Interviewer: What surface of the target does this nanobody cover?

Designer: A patch of helices and adjoining loops on ribulose-phosphate 3-epimerase from candidate-phyla bacteria, mixing acidic side chains with proline and tyrosine rings.

Interviewer: The target sequence is MGMQVIPAINTISFGEAERQIKQAAEFSNWIHIDVVDGVFAPNVTWGAPEELKLLVASGQPLVANFEIHLMVENPEQVLKSWLEAGLPNEALAKAGAKRIIVHLEAMQDPAYILETCKNYEAEAMLAINPETPTDNLMPYLHEFKYCQTLAVSPGLAGQQFQKPVLEKIKFLRQKFPDVKIEVDGGINLETAKLCKDAGADIIVSASYVFGSPDPKGAYEELVKATSD

The starting nanobody is EVQLVESGGGLVQPGGSLRLSCAASGFTFFLYGMSWVRQAPGKGLEWVATINHLGNRIDYVDSVKGRFTISRDNAKKSLYLQMNSLRAEDTAVYYCAKGYRKIGEFDYRGQGTLVTVSS

Co-folded model of the target and the binder:
Amino acid sequence: MGMQVIPAINTISFGEAERQIKQAAEFSNWIHIDVVDGVFAPNVTWGAPEELKLLVASGQPLVANFEIHLMVENPEQVLKSWLEAGLPNEALAKAGAKRIIVHLEAMQDPAYILETCKNYEAEAMLAINPETPTDNLMPYLHEFKYCQTLAVSPGLAGQQFQKPVLEKIKFLRQKFPDVKIEVDGGINLETAKLCKDAGADIIVSASYVFGSPDPKGAYEELVKATSD
Amino acid sequence: EVQLVESGGGLVQPGGSLRLSCAASGFTFFLYGMSWVRQAPGKGLEWVATINHLGNRIDYVDSVKGRFTISRDNAKKSLYLQMNSLRAEDTAVYYCAKGYRKIGEFDYRGQGTLVTVSS
């Protein structure tokens, strides 16, 4: 019973994001896009929903589900734009599985996020920073069926995995057996195995995959390392 | 069934104060941002104030900044509007609305509470 592995795009430019998205779509059904606004975290990434919409609509055989990790101060303000960007029009949006990840630390209106994601038949995932305790997350997990434990500070790719996150994963697995747990940040072969053993369902990797001369090979190593 | 019951309105002289209350039921109150909206006689609906689900982010329309204070008590499922330094142009029916701000997307269902500011 294997864990899901999702390659992550954390780039400054659309050109590099497009290249990595097209590459990732050849080996993964899911692609994670980091969106950082320079306010929630100190750096800025490419994060233009209209450019993603154009990429998806280009007539190329791009078959992928997107999860959008909004590391932004006002996620409610950009939510619809990203939901619309996952497919070229609203009728096709019902055909695809999509996920929006918002941070508890930035969220202003949980009901709006949940209702809007539901209207687009998308999954809402609630993330916490490494320093945010699981107690703050627990009241929301009766409504949010997906959660993310970020294992590095939000923003930059390539940061070191913070091992105390493993205790969060174990606690959430025990308390909420039906909630899906994603781990983002600092993923390599060793930390992927640790996350699997702690009870995570999904791991997200940017630099291990795209920092490799062979991103597909690196991705497949992560899948093998987390397989039973 | 969602219910929003406003109270606390009345007749007050210019410069006076009122505290409006809204009792909410039929939904998970702490998940929602809440707003006050108002409708002056013969006018359209105007947004007044919004408060997020935790009470730690608040916005006001410019005409009431410094005079009105929105607050909430999640344990009591209640929303409040303290109105000070009232002016004639504040005369309106005030409605409690479920939802995070932006005009046109407010879910208001109560009868409202009338505030009349008059000499």

How should we read the comparisons?

Designer: All structures and outcomes are computed, and none is confirmed by experiment. Each variant is compared with the parent sequence, the best design so far. Numbering is sequential along each chain, without an antibody scheme.

Interviewer: In the binder's CDR1, Leu31 rests against target Pro110, Tyr140 and Glu143, with a backbone hydrogen bond to Ala111. Could p.Leu31Trp cost some grip?

Designer: Yes, the predicted grip loosens. No reliable pose emerges, but tryptophan may be too bulky here.

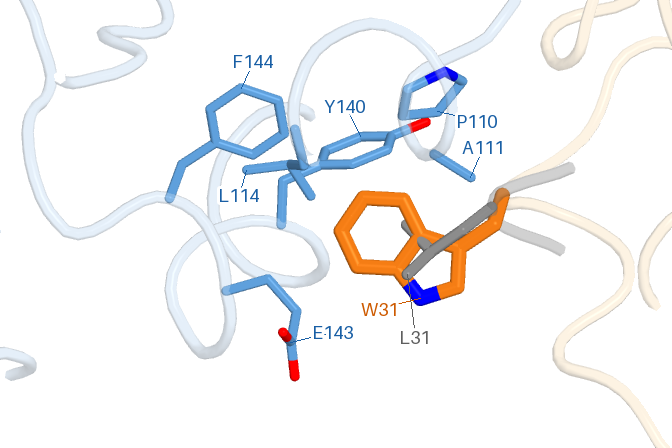
The p.Leu31Trp site, with the old side chain gray, the new one orange, and target residues including Pro110, Tyr140 and Glu143 blue. Throughout, dashed lines are the polar contacts of just the one model drawn; the description keeps to bonds found in a majority of the models.

Interviewer: Binder Phe30 touches target Pro139 and Tyr140, while His53 in CDR2 hydrogen-bonds to target Gln108 and Tyr140. How does p.Phe30Tyr + p.His53Gly change affinity?

Designer: It probably lowers it, and the binder's placement becomes uncertain. Losing the histidine ring could explain that, though either mutation may be responsible.

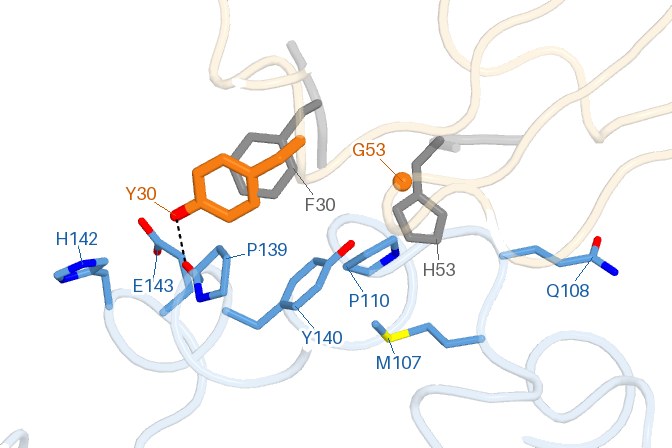
Mutations p.Phe30Tyr + p.His53Gly with target Gln108, Pro110, Pro139 and Tyr140.

Interviewer: In CDR3, Tyr100 lies against target Gln108 and Asp109, its backbone bonding to the latter. Is p.Tyr100Met worse at binding than the parent sequence?

Designer: No, it is predicted to be about equivalent, and is not kept. Methionine touches only Gln108, suggesting the aromatic ring is dispensable.

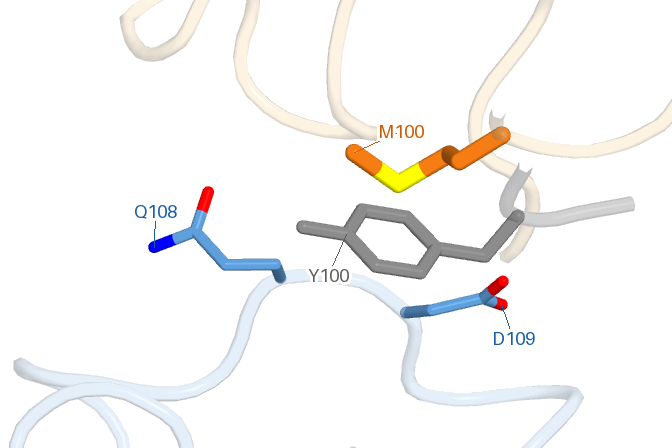
Mutation p.Tyr100Met with target Gln108 and Asp109.

Interviewer: Binder Lys102, unlike Tyr100, has no consistent target contact. Could p.Tyr100Leu + p.Lys102Gly weaken the hold?

Designer: No, the modelled hold tightens greatly, and this becomes the parent sequence. Leu100 still meets target Gln108 and Asp109, and binder Ile103 now reaches target Glu76 and Gln77. Glycine may let the loop settle differently, but neither mutation can take sole credit.

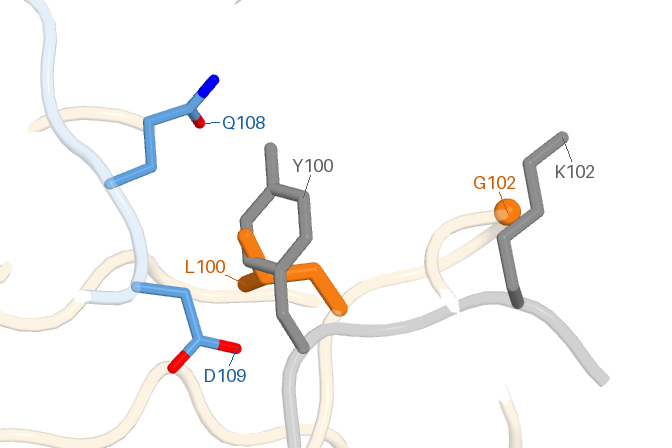
Mutations p.Tyr100Leu + p.Lys102Gly with target Gln108 and Asp109.

Interviewer: The backbone of binder Gly33 hydrogen-bonds to target Asp109. What does p.Gly33Tyr do to affinity?

Designer: It probably lowers it sharply. Tyrosine touches Asp109 without that bond, and binder His53 loses its backbone pairing with target Gln108. The ring seems to displace the neighbouring loop.

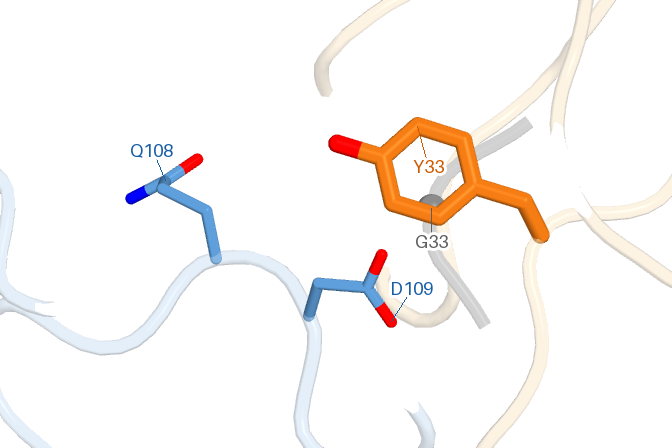
Mutation p.Gly33Tyr with target Gln108 and Asp109.

Interviewer: Binder Ile103 contacts target Glu76, Gln77 and Tyr112, and binder Gly104 grazes that tyrosine. Does p.Ile103Arg + p.Gly104Arg bind worse than the parent sequence?

Designer: Yes, far worse in the prediction. The arginines form salt bridges with target Asp109 and Glu115, but binder Gly33 loses its backbone bond. Charge pairing apparently cannot offset the disturbed fit.

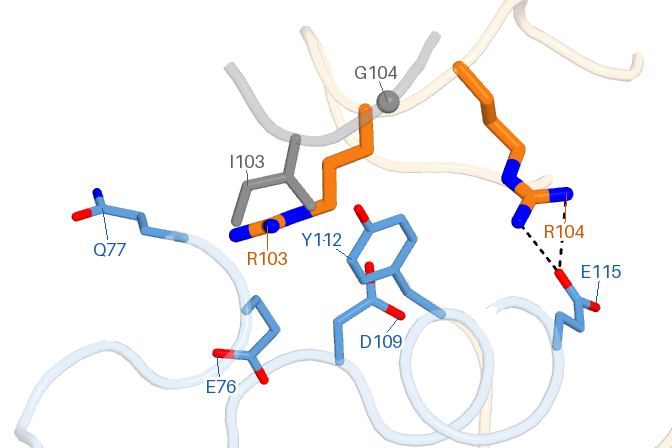
Mutations p.Ile103Arg + p.Gly104Arg with target Glu76, Asp109, Tyr112 and Glu115.

Interviewer: In CDR2, Asn52 leans on target Gln108, and Leu54 brushes target Tyr140. Could p.Asn52Asp + p.Leu54His cost some grip?

Designer: Yes, the computed grip loosens. The contacts stay alike and do not explain why.

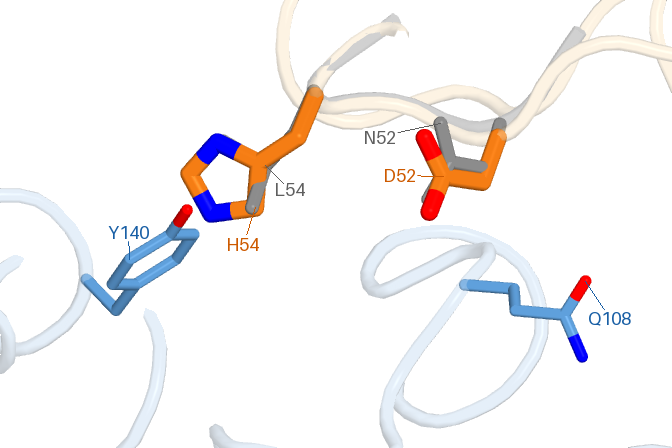
Mutations p.Asn52Asp + p.Leu54His with target Gln108 and Tyr140.

Interviewer: Binder Phe30 sits against target Pro139 and Tyr140. How does p.Phe30Ser affect affinity?

Designer: A large drop is predicted. Serine makes no lasting contact, probably being too short and polar to cover those rings.

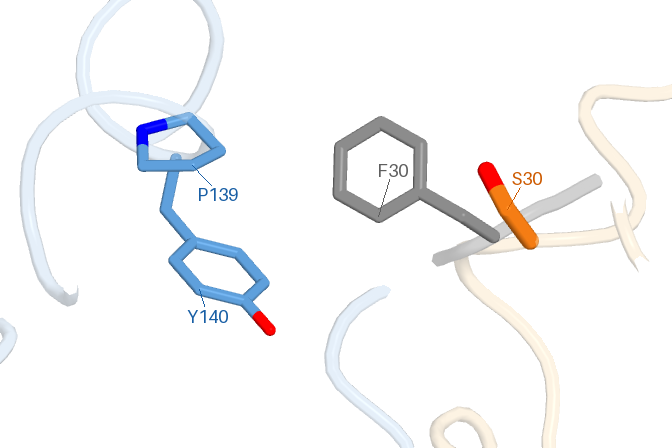
Mutation p.Phe30Ser with target Pro139 and Tyr140.

Interviewer: Binder Leu31 nestles among target Pro110, Tyr140 and Glu143. Is p.Leu31Asn a poorer binder than the parent sequence?

Designer: Yes, it is expected to be much poorer. Asparagine hydrogen-bonds to Glu143 but loses Tyr140. Together with the tryptophan result, this suggests a need for a medium-sized nonpolar side chain.

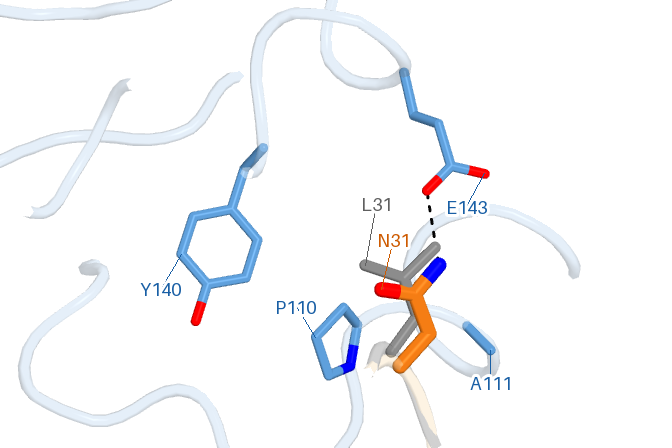
Mutation p.Leu31Asn with target Pro110, Ala111, Tyr140 and Glu143.

Interviewer: Binder Tyr32 rests on target Ala111. Could p.Tyr32Ala loosen the grip?

Designer: No, the predicted grip tightens, and the mutation is carried forward. Alanine only skims target Asp109 and Ala111, but binder Leu31 gains packing against Ala111, and binder Lys98 forms a salt bridge with target Glu115. Removing bulk may let these neighbours approach, although binder Phe30 loses its contacts.

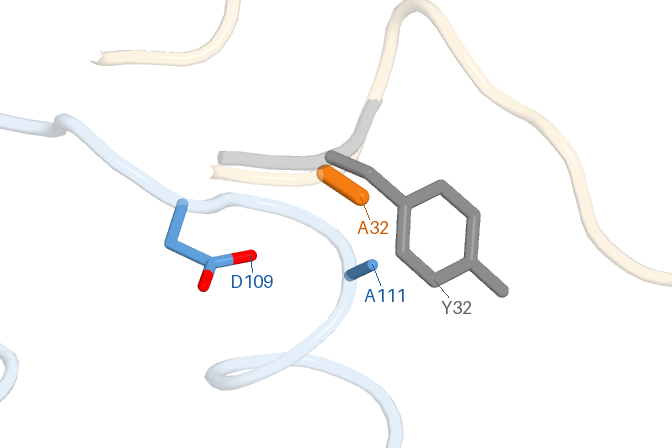
Mutation p.Tyr32Ala with target Asp109 and Ala111.

Interviewer: Gly99 in CDR3 just grazes target Asp109. How does p.Gly99Ala change affinity?

Designer: It probably lowers it greatly. Alanine grazes the same residue, while binder His53 and Ile103 lose target Met107 and Gln77, respectively. The loop may need glycine's small size or backbone freedom.

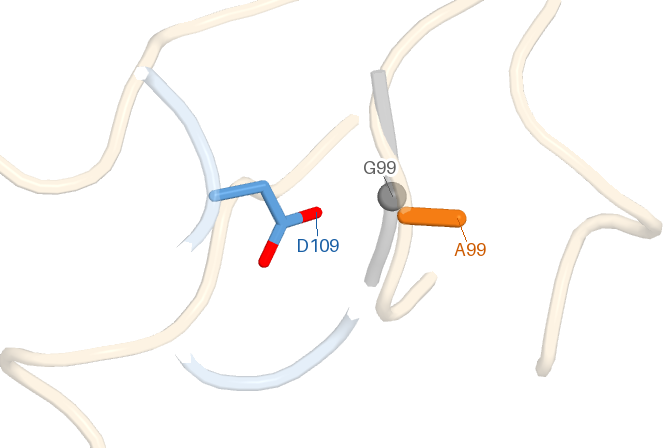
Mutation p.Gly99Ala with target Asp109.

Interviewer: Binder Arg57 hydrogen-bonds to target Asn74 and Ala106 and touches Gln108, while binder Ile103 covers target Glu76, Gln77 and Tyr112. Is p.Arg57Lys + p.Ile103Asp worse at binding?

Designer: No, it is modelled as roughly equivalent, so the parent sequence stays. Lysine keeps only Gln108, and aspartate keeps Tyr112 while approaching the like-charged target Asp109. The contacts leave this tolerance unexplained.

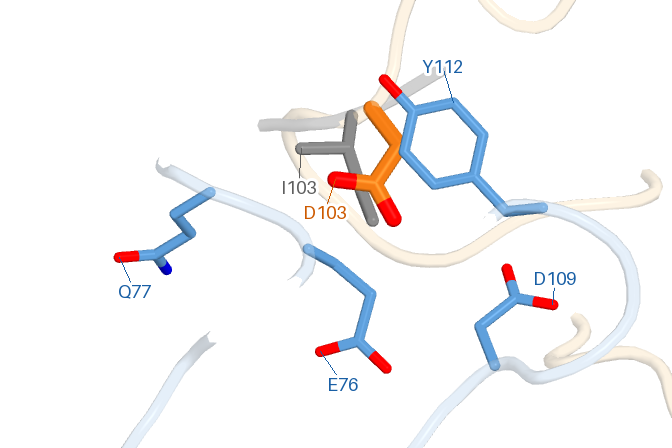
Mutation p.Ile103Asp with target Glu76, Gln77, Asp109 and Tyr112.

Interviewer: Given binder Gly99's faint contact with target Asp109, could p.Gly99Tyr cost some grip?

Designer: Yes, the computed grip loosens severely, with no dependable pose. As with alanine, the loop seems unable to accommodate a side chain here.

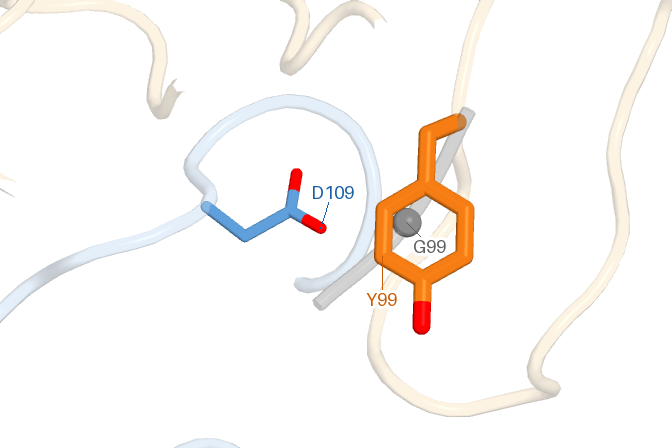
Mutation p.Gly99Tyr with target Asp109.

Interviewer: Binder Gly33 bonds to target Asp109, and binder Ile103 meets target Glu76, Gln77 and Tyr112. What does p.Gly33Arg + p.Ile103Val do to affinity?

Designer: It probably lowers it. Arginine adds a salt bridge to Asp109 and valine's backbone bonds to Tyr112, but binder Leu100 loses its packing. Crowding around Asp109 is one possible cause.

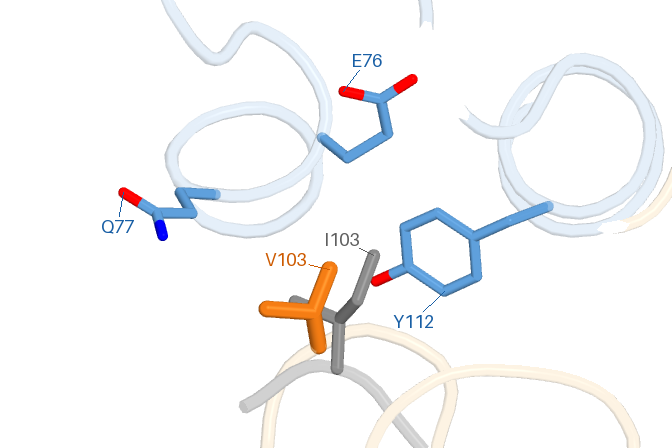
Mutation p.Ile103Val with target Glu76, Gln77 and Tyr112.

Interviewer: Binder Gly33 and Lys98 hold target Asp109 and Glu115, respectively. Does p.Gly33His + p.Lys98Arg bind worse than the parent sequence?

Designer: Yes, it is predicted to be far worse, and no trustworthy pose appears. Bulk at binder position 33 is again a suspect, though arginine may contribute.

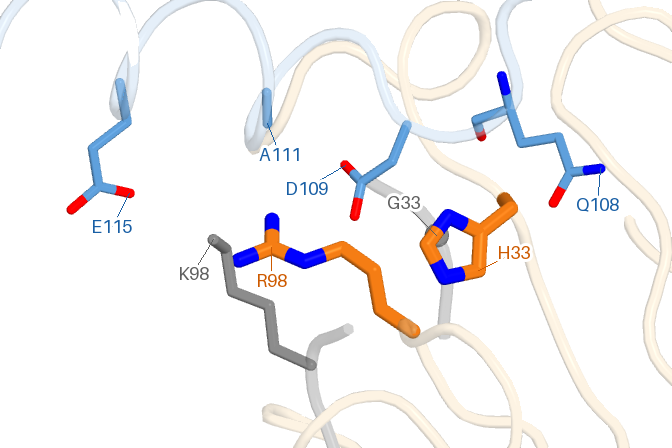
Mutations p.Gly33His + p.Lys98Arg with target Gln108, Asp109, Ala111 and Glu115.

Interviewer: Could p.Gly33Arg + p.Arg57Leu weaken the hold, replacing the glycine bonded to target Asp109 and the arginine bonded to target Asn74 and Ala106?

Designer: Yes, the modelled hold weakens greatly. Arg33 hydrogen-bonds to target Gln108, but Leu57 hardly reaches that residue, and binder His53 loses its backbone pairing with it. The new bond may come at the expense of CDR2's fit.

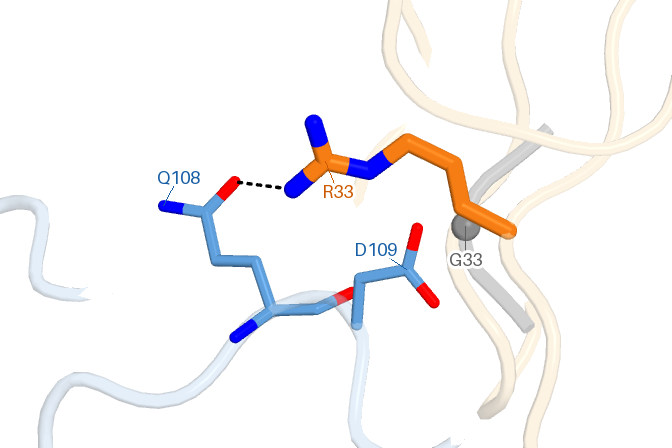
Mutation p.Gly33Arg with target Gln108 and Asp109.

Interviewer: Binder Leu100 contacts target Gln108 and Asp109, and binder Ile103 contacts target Glu76, Gln77 and Tyr112. How does p.Leu100Met + p.Ile103Leu change affinity?

Designer: It probably raises it, and both mutations are kept. Methionine retains both partners, leucine keeps Glu76 and Tyr112, and binder Phe30 regains target Tyr140. The reshaped nonpolar pair may seat the binder better, though their separate contributions are unknown.

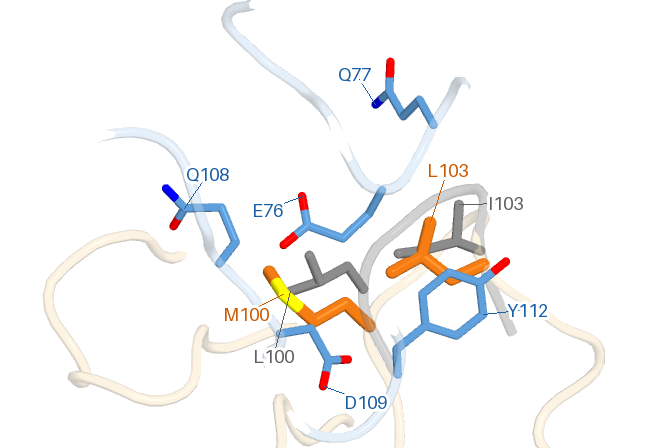
Mutations p.Leu100Met + p.Ile103Leu with target Glu76, Gln108, Asp109 and Tyr112.

Interviewer: Which design comes out best overall?

Designer: The one carrying p.Tyr32Ala + p.Tyr100Met + p.Lys102Gly + p.Ile103Leu. It has a confidently modelled interface and is predicted to bind far better than the starting nanobody.

Its sequence is EVQLVESGGGLVQPGGSLRLSCAASGFTFFLAGMSWVRQAPGKGLEWVATINHLGNRIDYVDSVKGRFTISRDNAKKSLYLQMNSLRAEDTAVYYCAKGMRGLGEFDYRGQGTLVTVSS

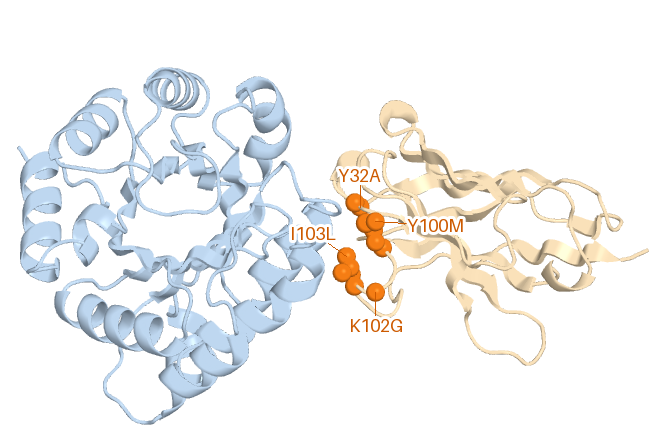
The whole final complex, with the target pale blue, the binder pale orange, and side chains that differ from the start as orange spheres.

Interviewer: What does this target want from a binder?

Designer: The predictions favor an aromatic Phe30 and a medium-sized, nonpolar Leu31 over the target's Pro110, Pro139 and Tyr140. Binder Asn52 and His53 supply hydrogen bonds to target Gln108, and binder Lys98 pairs with target Glu115. Nearby, the binder does best with small residues: alanine at 32 and glycine at 33 and 99. In CDR3, the favored combination is nonpolar Met100 and Leu103 with Gly102, although positions 100 and 103 tolerate some variety.

They argue against small polar residues at binder positions 30 and 31, tryptophan at 31, and added bulk at 33 or 99. Adding arginines simply to match the acidic surface is also disfavored, since every such variant fares worse, even when new salt bridges form.